The target is a class I SAM-dependent methyltransferase from Chloroflexota.

Target sequence: MERKFDAEAAQRLLSPERVESLDIHHLLALLPLRPYHTVADVGCGPGYFTVPLAKFLRQGKVFAVDVQEEMLLMCRQQVERARLSNVEVVRTEDASLPLAEASLDGAFLAFVLHEVQDRKAFMQAVAVTLKPGGWCAVVEWQPGPGELEGGPPPERRLGRQQVETLAKTVGMRLKEWRELNAAHYLALLTK

Starting binder sequence: SKKNYSAEFLERKLAFLAILVKDFVKENPEASVEELIKLLDALLEAFMKKYSDISAETRKKVEEMVKETRKAVKEYIREKRKQ

The two are predicted to dock like this:
Amino acid sequence: MERKFDAEAAQRLLSPERVESLDIHHLLALLPLRPYHTVADVGCGPGYFTVPLAKFLRQGKVFAVDVQEEMLLMCRQQVERARLSNVEVVRTEDASLPLAEASLDGAFLAFVLHEVQDRKAFMQAVAVTLKPGGWCAVVEWQPGPGELEGGPPPERRLGRQQVETLAKTVGMRLKEWRELNAAHYLALLTK
Amino acid sequence: SKKNYSAEFLERKLAFLAILVKDFVKENPEASVEELIKLLDALLEAFMKKYSDISAETRKKVEEMVKETRKAVKEYIREKRKQ
């Protein structure tokens, strides 16, 4: 046990949790989150983003959505360990979202869009669940030639224009495009 | 390279910093109140240094938010250690 605090310990605590080499807390701070928001973590996996989202949303709620029951089991375990009461774990069978129309303040799509076969249908389902003025955050792999460690091949990555066109097609607009690091971007959409 | 940290972004960063400290408190039951307050103060000082390149207006808002965060987390530390 550390008996005396020092600057080195402070620096270690400022070293953030990472998913795909991302600073999770920094990324989430870029989103237009309010503590009372209802947010869906779409393609939540084992809950890496679900847990910190739920901790921030003290007067709000997270829907953790995934197609894979094995992922949802792990997500439930993480939520239980964190003693969070504001998470609902939801299984979906395909690109649909079994959530009420216009019920979400935001939708968070981390590393899911590049894996979707019918991106238009998927994004339409997301758009339907958002309140007017609701946001959709797309976190994905930078476009361009060449390999990115841990990422999909170049032909599955979406560039800014593809994301903007997709957003317009489903009644949303690209509000912000931000490079997070050499491998990843954030595209913030609004309904 | 512009320094465009909004007050809203910094507020959310502070909220996540508070979450991080509270988790550390729960995970380290042997740490004393004094040690945890020193940790908190060091982290808040580092936060202010990291985000020092901001407008005077934003800095004023952030300084108030830091004071509020410090108070709330100190209270949490003391409450957690009473049990």

All structures and outcomes described here are computational predictions, and none comes from an assay.

## Mutant 1: Phe9Trp and Leu43Tyr

Phe9, in the binder's first helix, rests on target His26, Ala29 and Leu30, while Leu43, in the second, meets target Ala10, Leu13 and Leu14. Enlarging both is expected to hurt badly, and the starting design remains the parent sequence. No reliable binding arrangement emerges; one or both of the larger rings may crowd the target's helices.

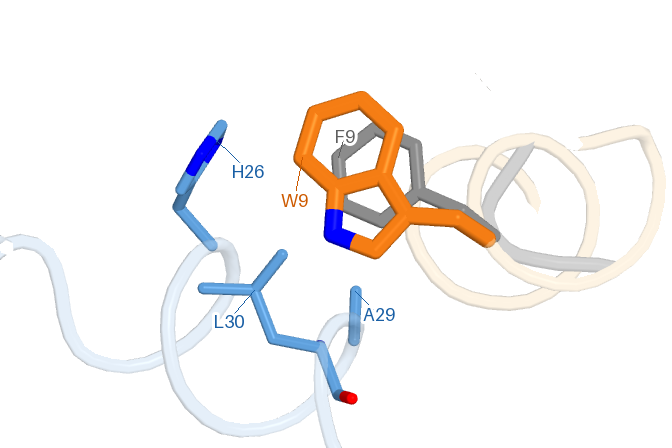
Phe9Trp overlaid on the parent's pose near target His26, Ala29 and Leu30, with the old side chain gray, the new one orange and target residues blue. In every panel, a dashed line is a polar contact in that particular model; only those that persist from model to model count as bonds in the text.

## Mutant 2: Arg12Trp and Phe16Leu

Binder Arg12 hydrogen-bonds to the backbone of target Ala29 and Leu31 and lies against Ala29, Leu33 and Phe56. One turn along, binder Phe16 contacts target His25, Leu28, Ala29, Pro52 and Phe56. The result is a large predicted loss, with no dependable model of the complex. Tryptophan cannot reproduce arginine's hydrogen bonding, and leucine fills less space than phenylalanine, so either could be responsible.

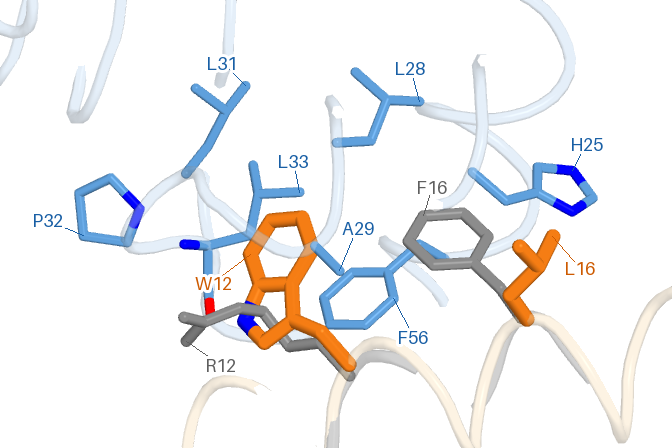
Arg12Trp and Phe16Leu overlaid on the parent's pose, with target His25, Leu28, Ala29, Leu31 and Phe56.

## Mutant 3: Lys13His and Lys50Arg

Binder Lys13 touches only target Ala29, and Lys50, in the second helix, has no lasting contact. The pair is expected to help and becomes the parent sequence. His13 reaches target His25 and His26 as well as Ala29. Arg50 forms a salt bridge with target Asp23 and a hydrogen bond with His26, which binder Tyr51 now also bonds to. Both changes plausibly contribute by engaging this polar patch.

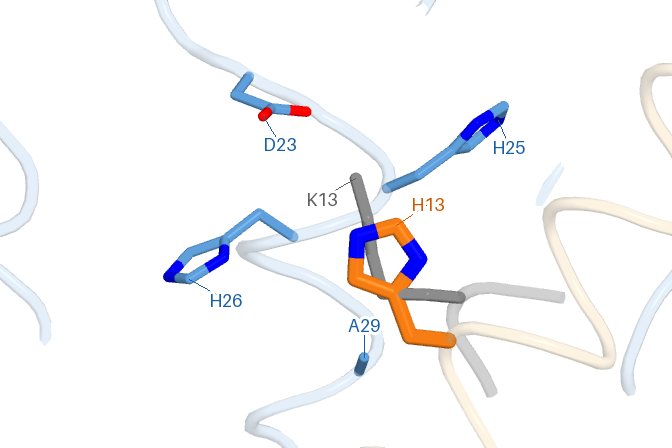
Lys13His with target Asp23, His25, His26 and Ala29.

## Mutant 4: Lys3Gln and Ser32Val

Both positions lie in binder loops: Lys3 grazes target Arg178, and Ser32 has no stable contact. A large predicted loss follows. Neither new residue holds the target, the binder shifts, and its Phe16 leaves target Pro52. The original contacts do not explain so large an effect.

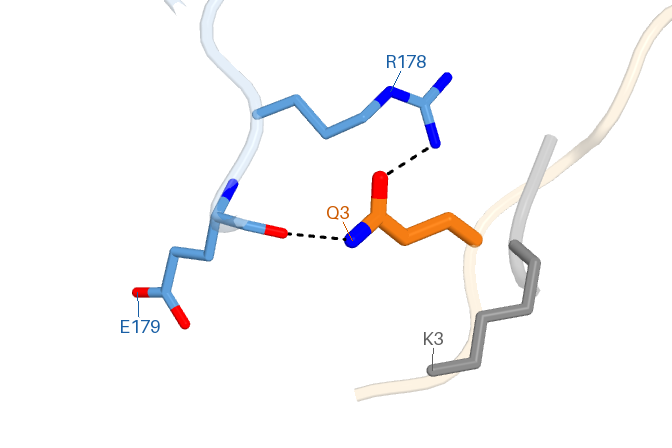
Lys3Gln near target Arg178 and Glu179, with the parent binder overlaid on the new pose.

## Mutant 5: Arg12Met and Phe16Glu

Binder Arg12 supplies hydrogen bonds to the target backbone, and Phe16 occupies the largely nonpolar patch around target Leu28, Leu33, Pro52 and Phe56. Replacing them is expected to hurt severely, and the binder cannot be placed with confidence. Methionine's side chain donates no hydrogen bonds, and burying glutamate's charge in that patch would probably be costly.

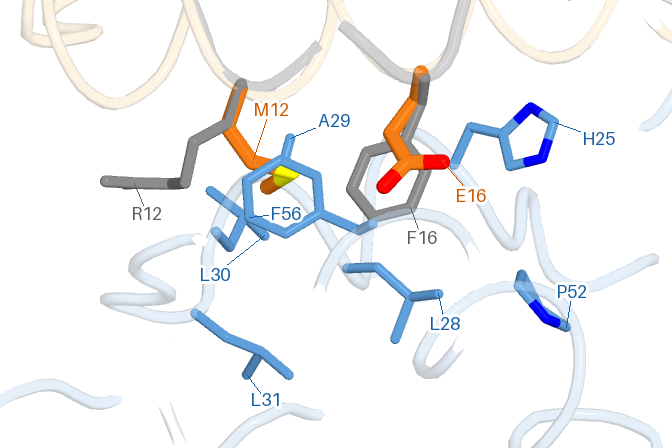
Arg12Met and Phe16Glu overlaid on the parent's pose, with target Leu28, Ala29, Leu31, Pro52 and Phe56.

## Mutant 6: His13Phe and Glu35Ile

Binder His13 sits against target His25, His26 and Ala29, while Glu35, in the second helix, brushes target Arg3 and Phe5. The predicted loss is large. Phe13 keeps the same neighbors, but Ile35 makes no steady contact and the binder moves. Its Phe16 loses target Pro52, Leu39 loses Ala10, and Arg50 loses its bond to His26. Either nonpolar replacement may disturb the fit.

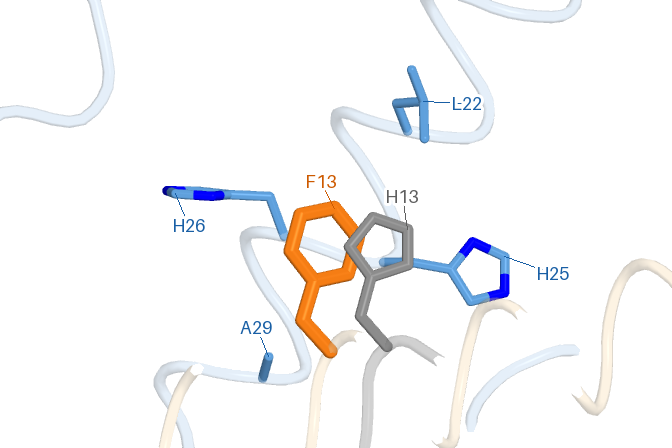
His13Phe with target Leu22, His25, His26 and Ala29.

## Mutant 7: Tyr5Met and Glu35Ala

Tyr5, in the binder's opening loop, leans on target His26, and Glu35 lightly touches target Arg3 and Phe5. The prediction is essentially unchanged, so the parent sequence stays. Met5 only skims target His26 and Arg178, and binder Arg50 loses its hydrogen bond to His26, but Ala35 settles against target Phe5. These small differences may cancel.

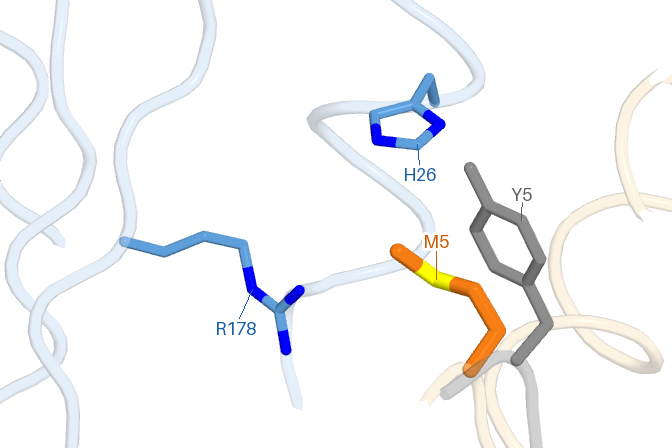
Tyr5Met with target His26 and Arg178.

## Mutant 8: Phe16Lys and Asp23Glu

Binder Phe16 fills the patch between target Leu28 and Phe56, and binder Asp23 forms a salt bridge with target Lys55. These changes are expected to hurt greatly, leaving no credible bound structure. Glutamate preserves the negative charge, so lysine in a nonpolar site is the likelier cause, though it is not tested alone.

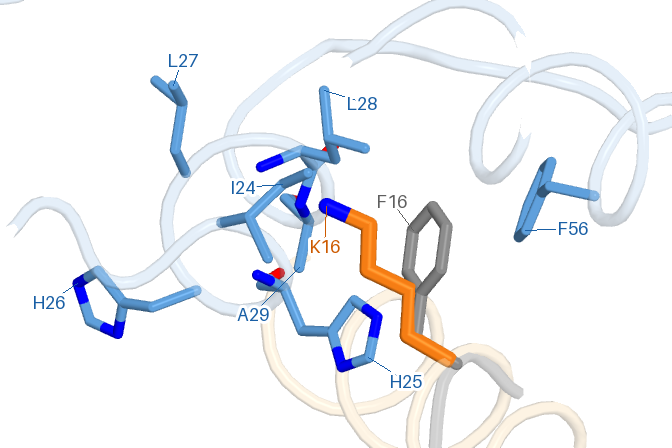
Phe16Lys overlaid on the parent's pose, with target His25, Leu28, Ala29 and Phe56.

## Mutant 9: Arg12Trp and His13Tyr

Binder Arg12 bonds to the backbone of target Ala29 and Leu31, and adjacent His13 contacts target His25, His26 and Ala29. Here the predicted loss is large, and no trustworthy pose results. Two bulky rings may not fit around target Ala29. Sharing Arg12Trp with mutant 2 casts suspicion on tryptophan without clearing tyrosine.

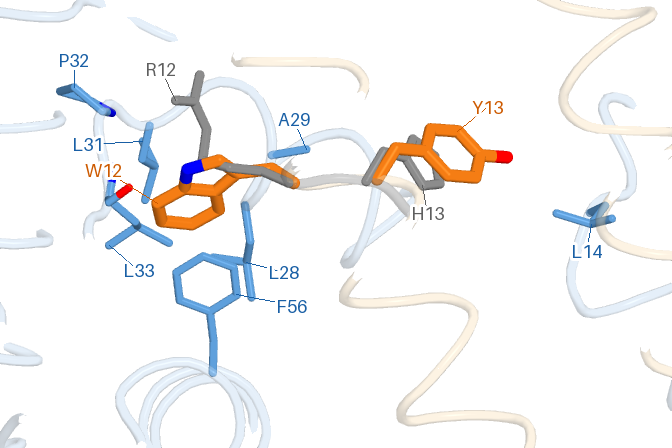
Arg12Trp and His13Tyr overlaid on the parent's pose, with target Ala29, Leu31, Pro32, Leu33 and Phe56.

## Mutant 10: Ala15Thr and Glu35Gln

Ala15, in the binder's first helix, contacts target Phe56, and Glu35 lies at the fringe by target Arg3 and Phe5. Together the changes give a predicted gain and are carried forward. Thr15 stays on Phe56, and Gln35 grazes Phe5. Binder Phe24 gains target Ala10, although Arg50 loses its bond to His26. Threonine may cover Phe56 more fully, but the contacts offer no clear explanation.

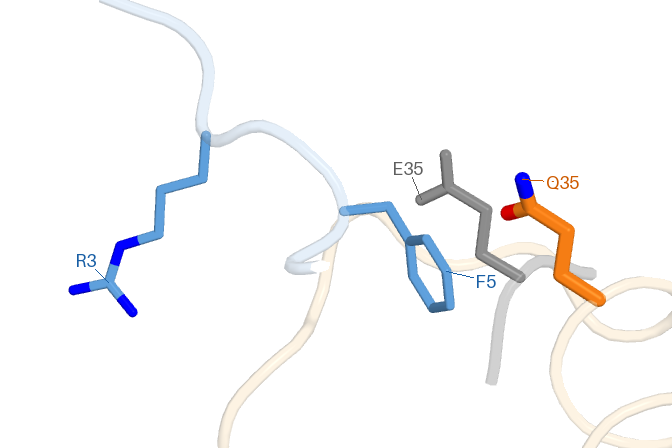
Glu35Gln with target Arg3 and Phe5.

## Mutant 11: His13Lys and Phe24Tyr

In the current parent, binder His13 contacts target Ala29, and Phe24, in the first helix, covers target Phe5, Ala9, Ala10 and Leu13. This mutant is expected to hurt. Lys13 keeps Ala29, but Tyr24 loses Ala10 and Leu13, and binder Arg50 loses its salt bridge to target Asp23. The added hydroxyl may suit this nonpolar surface poorly, although restoring lysine could also contribute.

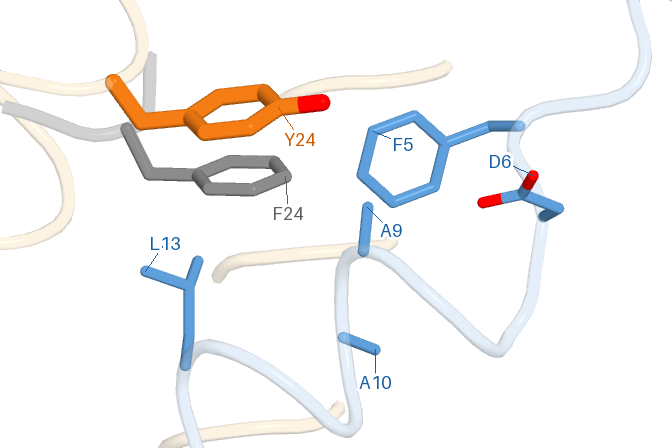
Phe24Tyr with target Phe5, Asp6, Ala9, Ala10 and Leu13.

## Mutant 12: Arg12Asn and Ala42Ile

Binder Arg12 bonds to the backbone of target Ala29 and Leu31, while Ala42, in the second helix, just reaches target Leu14. The predicted effect is neutral, and neither change is kept. Asn12 contacts target Ala29 and Phe56 and bonds to the backbone of Leu33; Ile42 finds no steady partner. Asparagine may succeed where tryptophan and methionine do not because it preserves a backbone hydrogen bond.

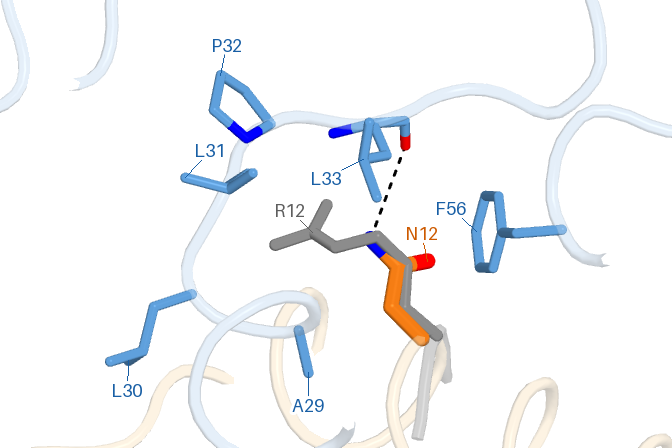
Arg12Asn with target Ala29, Leu31, Leu33 and Phe56.

## Mutant 13: Phe9Gln and Leu20Gln

In the binder's first helix, Phe9 contacts target His26, Ala29 and Leu30, and Leu20 contacts target Leu13 and His25. Making both polar is expected to help, giving a new parent sequence. Gln9 retains only Leu30, and Gln20 only His25. However, binder Tyr5 now hydrogen-bonds to target His26 and touches Leu30, and Arg12 gains Pro32, while Tyr51 loses its bond to His26. Removing the Phe9 ring may let Tyr5 settle closer, though the two changes are not separated.

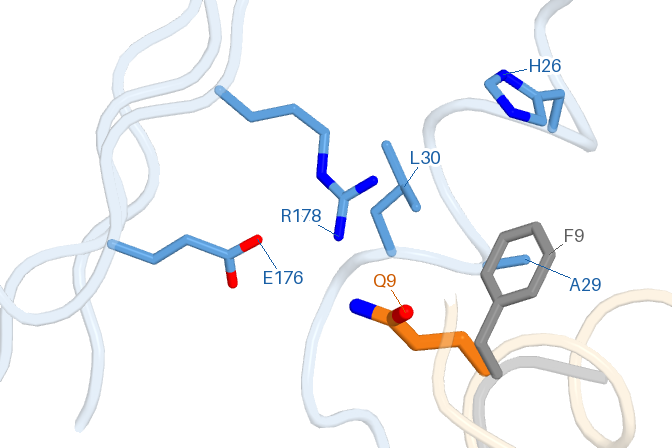
Phe9Gln with target His26, Ala29, Leu30, Glu176 and Arg178.

## Mutant 14: Asn28His and Ala42Gln

Binder Asn28, in a loop, and Ala42 make glancing contact with target Ala9 and Leu14, respectively. No real difference is predicted, and the parent is retained. His28 meets target Asp6, Gln42 rests on Leu14, and binder Glu8 gains a salt bridge with target Arg34. These additions may be too exposed to count for much.

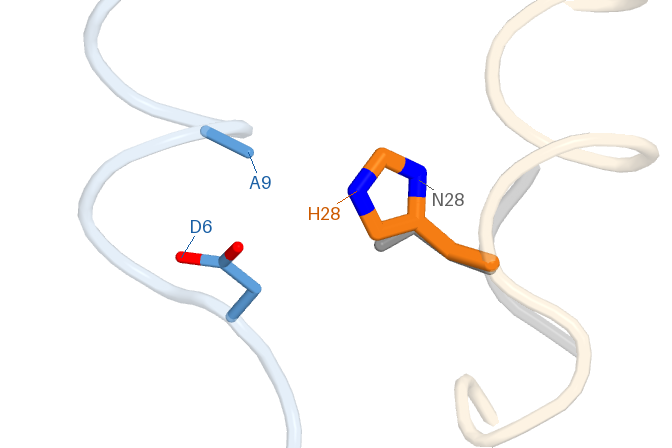
Asn28His with target Asp6 and Ala9.

## Mutant 15: Leu43Met and Lys74Val

Binder Leu43 lies on target Leu13 and Leu14, whereas Lys74, in the third helix, has no stable target contact. The mutant is predicted to match its parent and is not adopted. Met43 keeps both leucines, and Val74 stays off the interface. Flexible, nonpolar methionine probably fills much the same space as leucine.

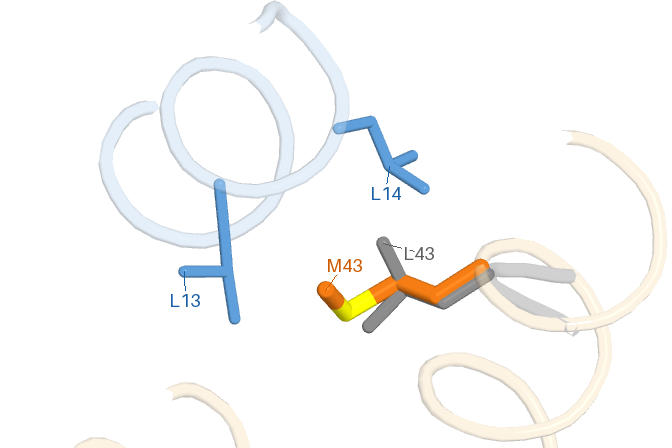
Leu43Met with target Leu13 and Leu14.

## What the predictions favor

The best design is mutant 13, which carries Phe9Gln, Lys13His, Ala15Thr, Leu20Gln, Glu35Gln and Lys50Arg. It has a confidently modelled interface and a large predicted gain over the start.

Final sequence: SKKNYSAEQLERHLTFLAIQVKDFVKENPEASVEQLIKLLDALLEAFMKRYSDISAETRKKVEEMVKETRKAVKEYIREKRKQ

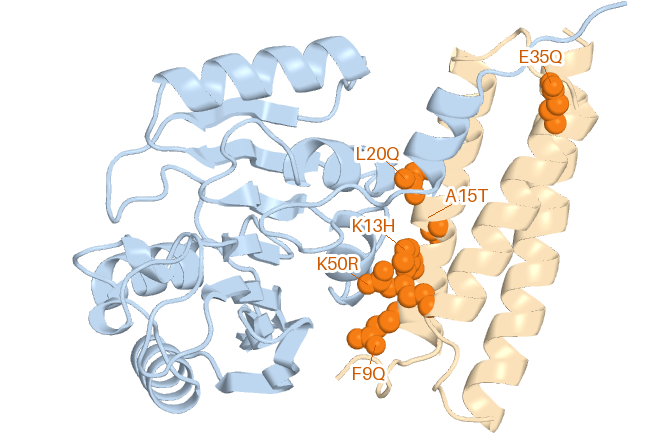
The final complex, with the target pale blue, the binder pale orange and side chains differing from the start as orange spheres.

The predictions favor a first helix anchored by Phe16 in the patch around target Leu28, Pro52 and Phe56, with a polar residue at binder position 12, arginine or asparagine, bonding to the target backbone. Binder Phe24, Leu39 and leucine or methionine at 43 provide nonpolar cover for the target helix bearing Ala10, Leu13 and Leu14. Around target His25 and His26, polar groups are preferred: binder Tyr5, His13, Arg50 and glutamines at 9 and 20. Binder Asp23 pairs with target Lys55, and binder Arg50 with target Asp23.

Because every change is made in a pair, the cautions are inferences. The predictions argue against charged or smaller residues at binder position 16, tryptophan or methionine at 12, larger rings at 9, 13 and 43, and tyrosine at 24. Extra contacts at the rim bring little predicted benefit, and loop positions that scarcely touch the target are not necessarily safe to change.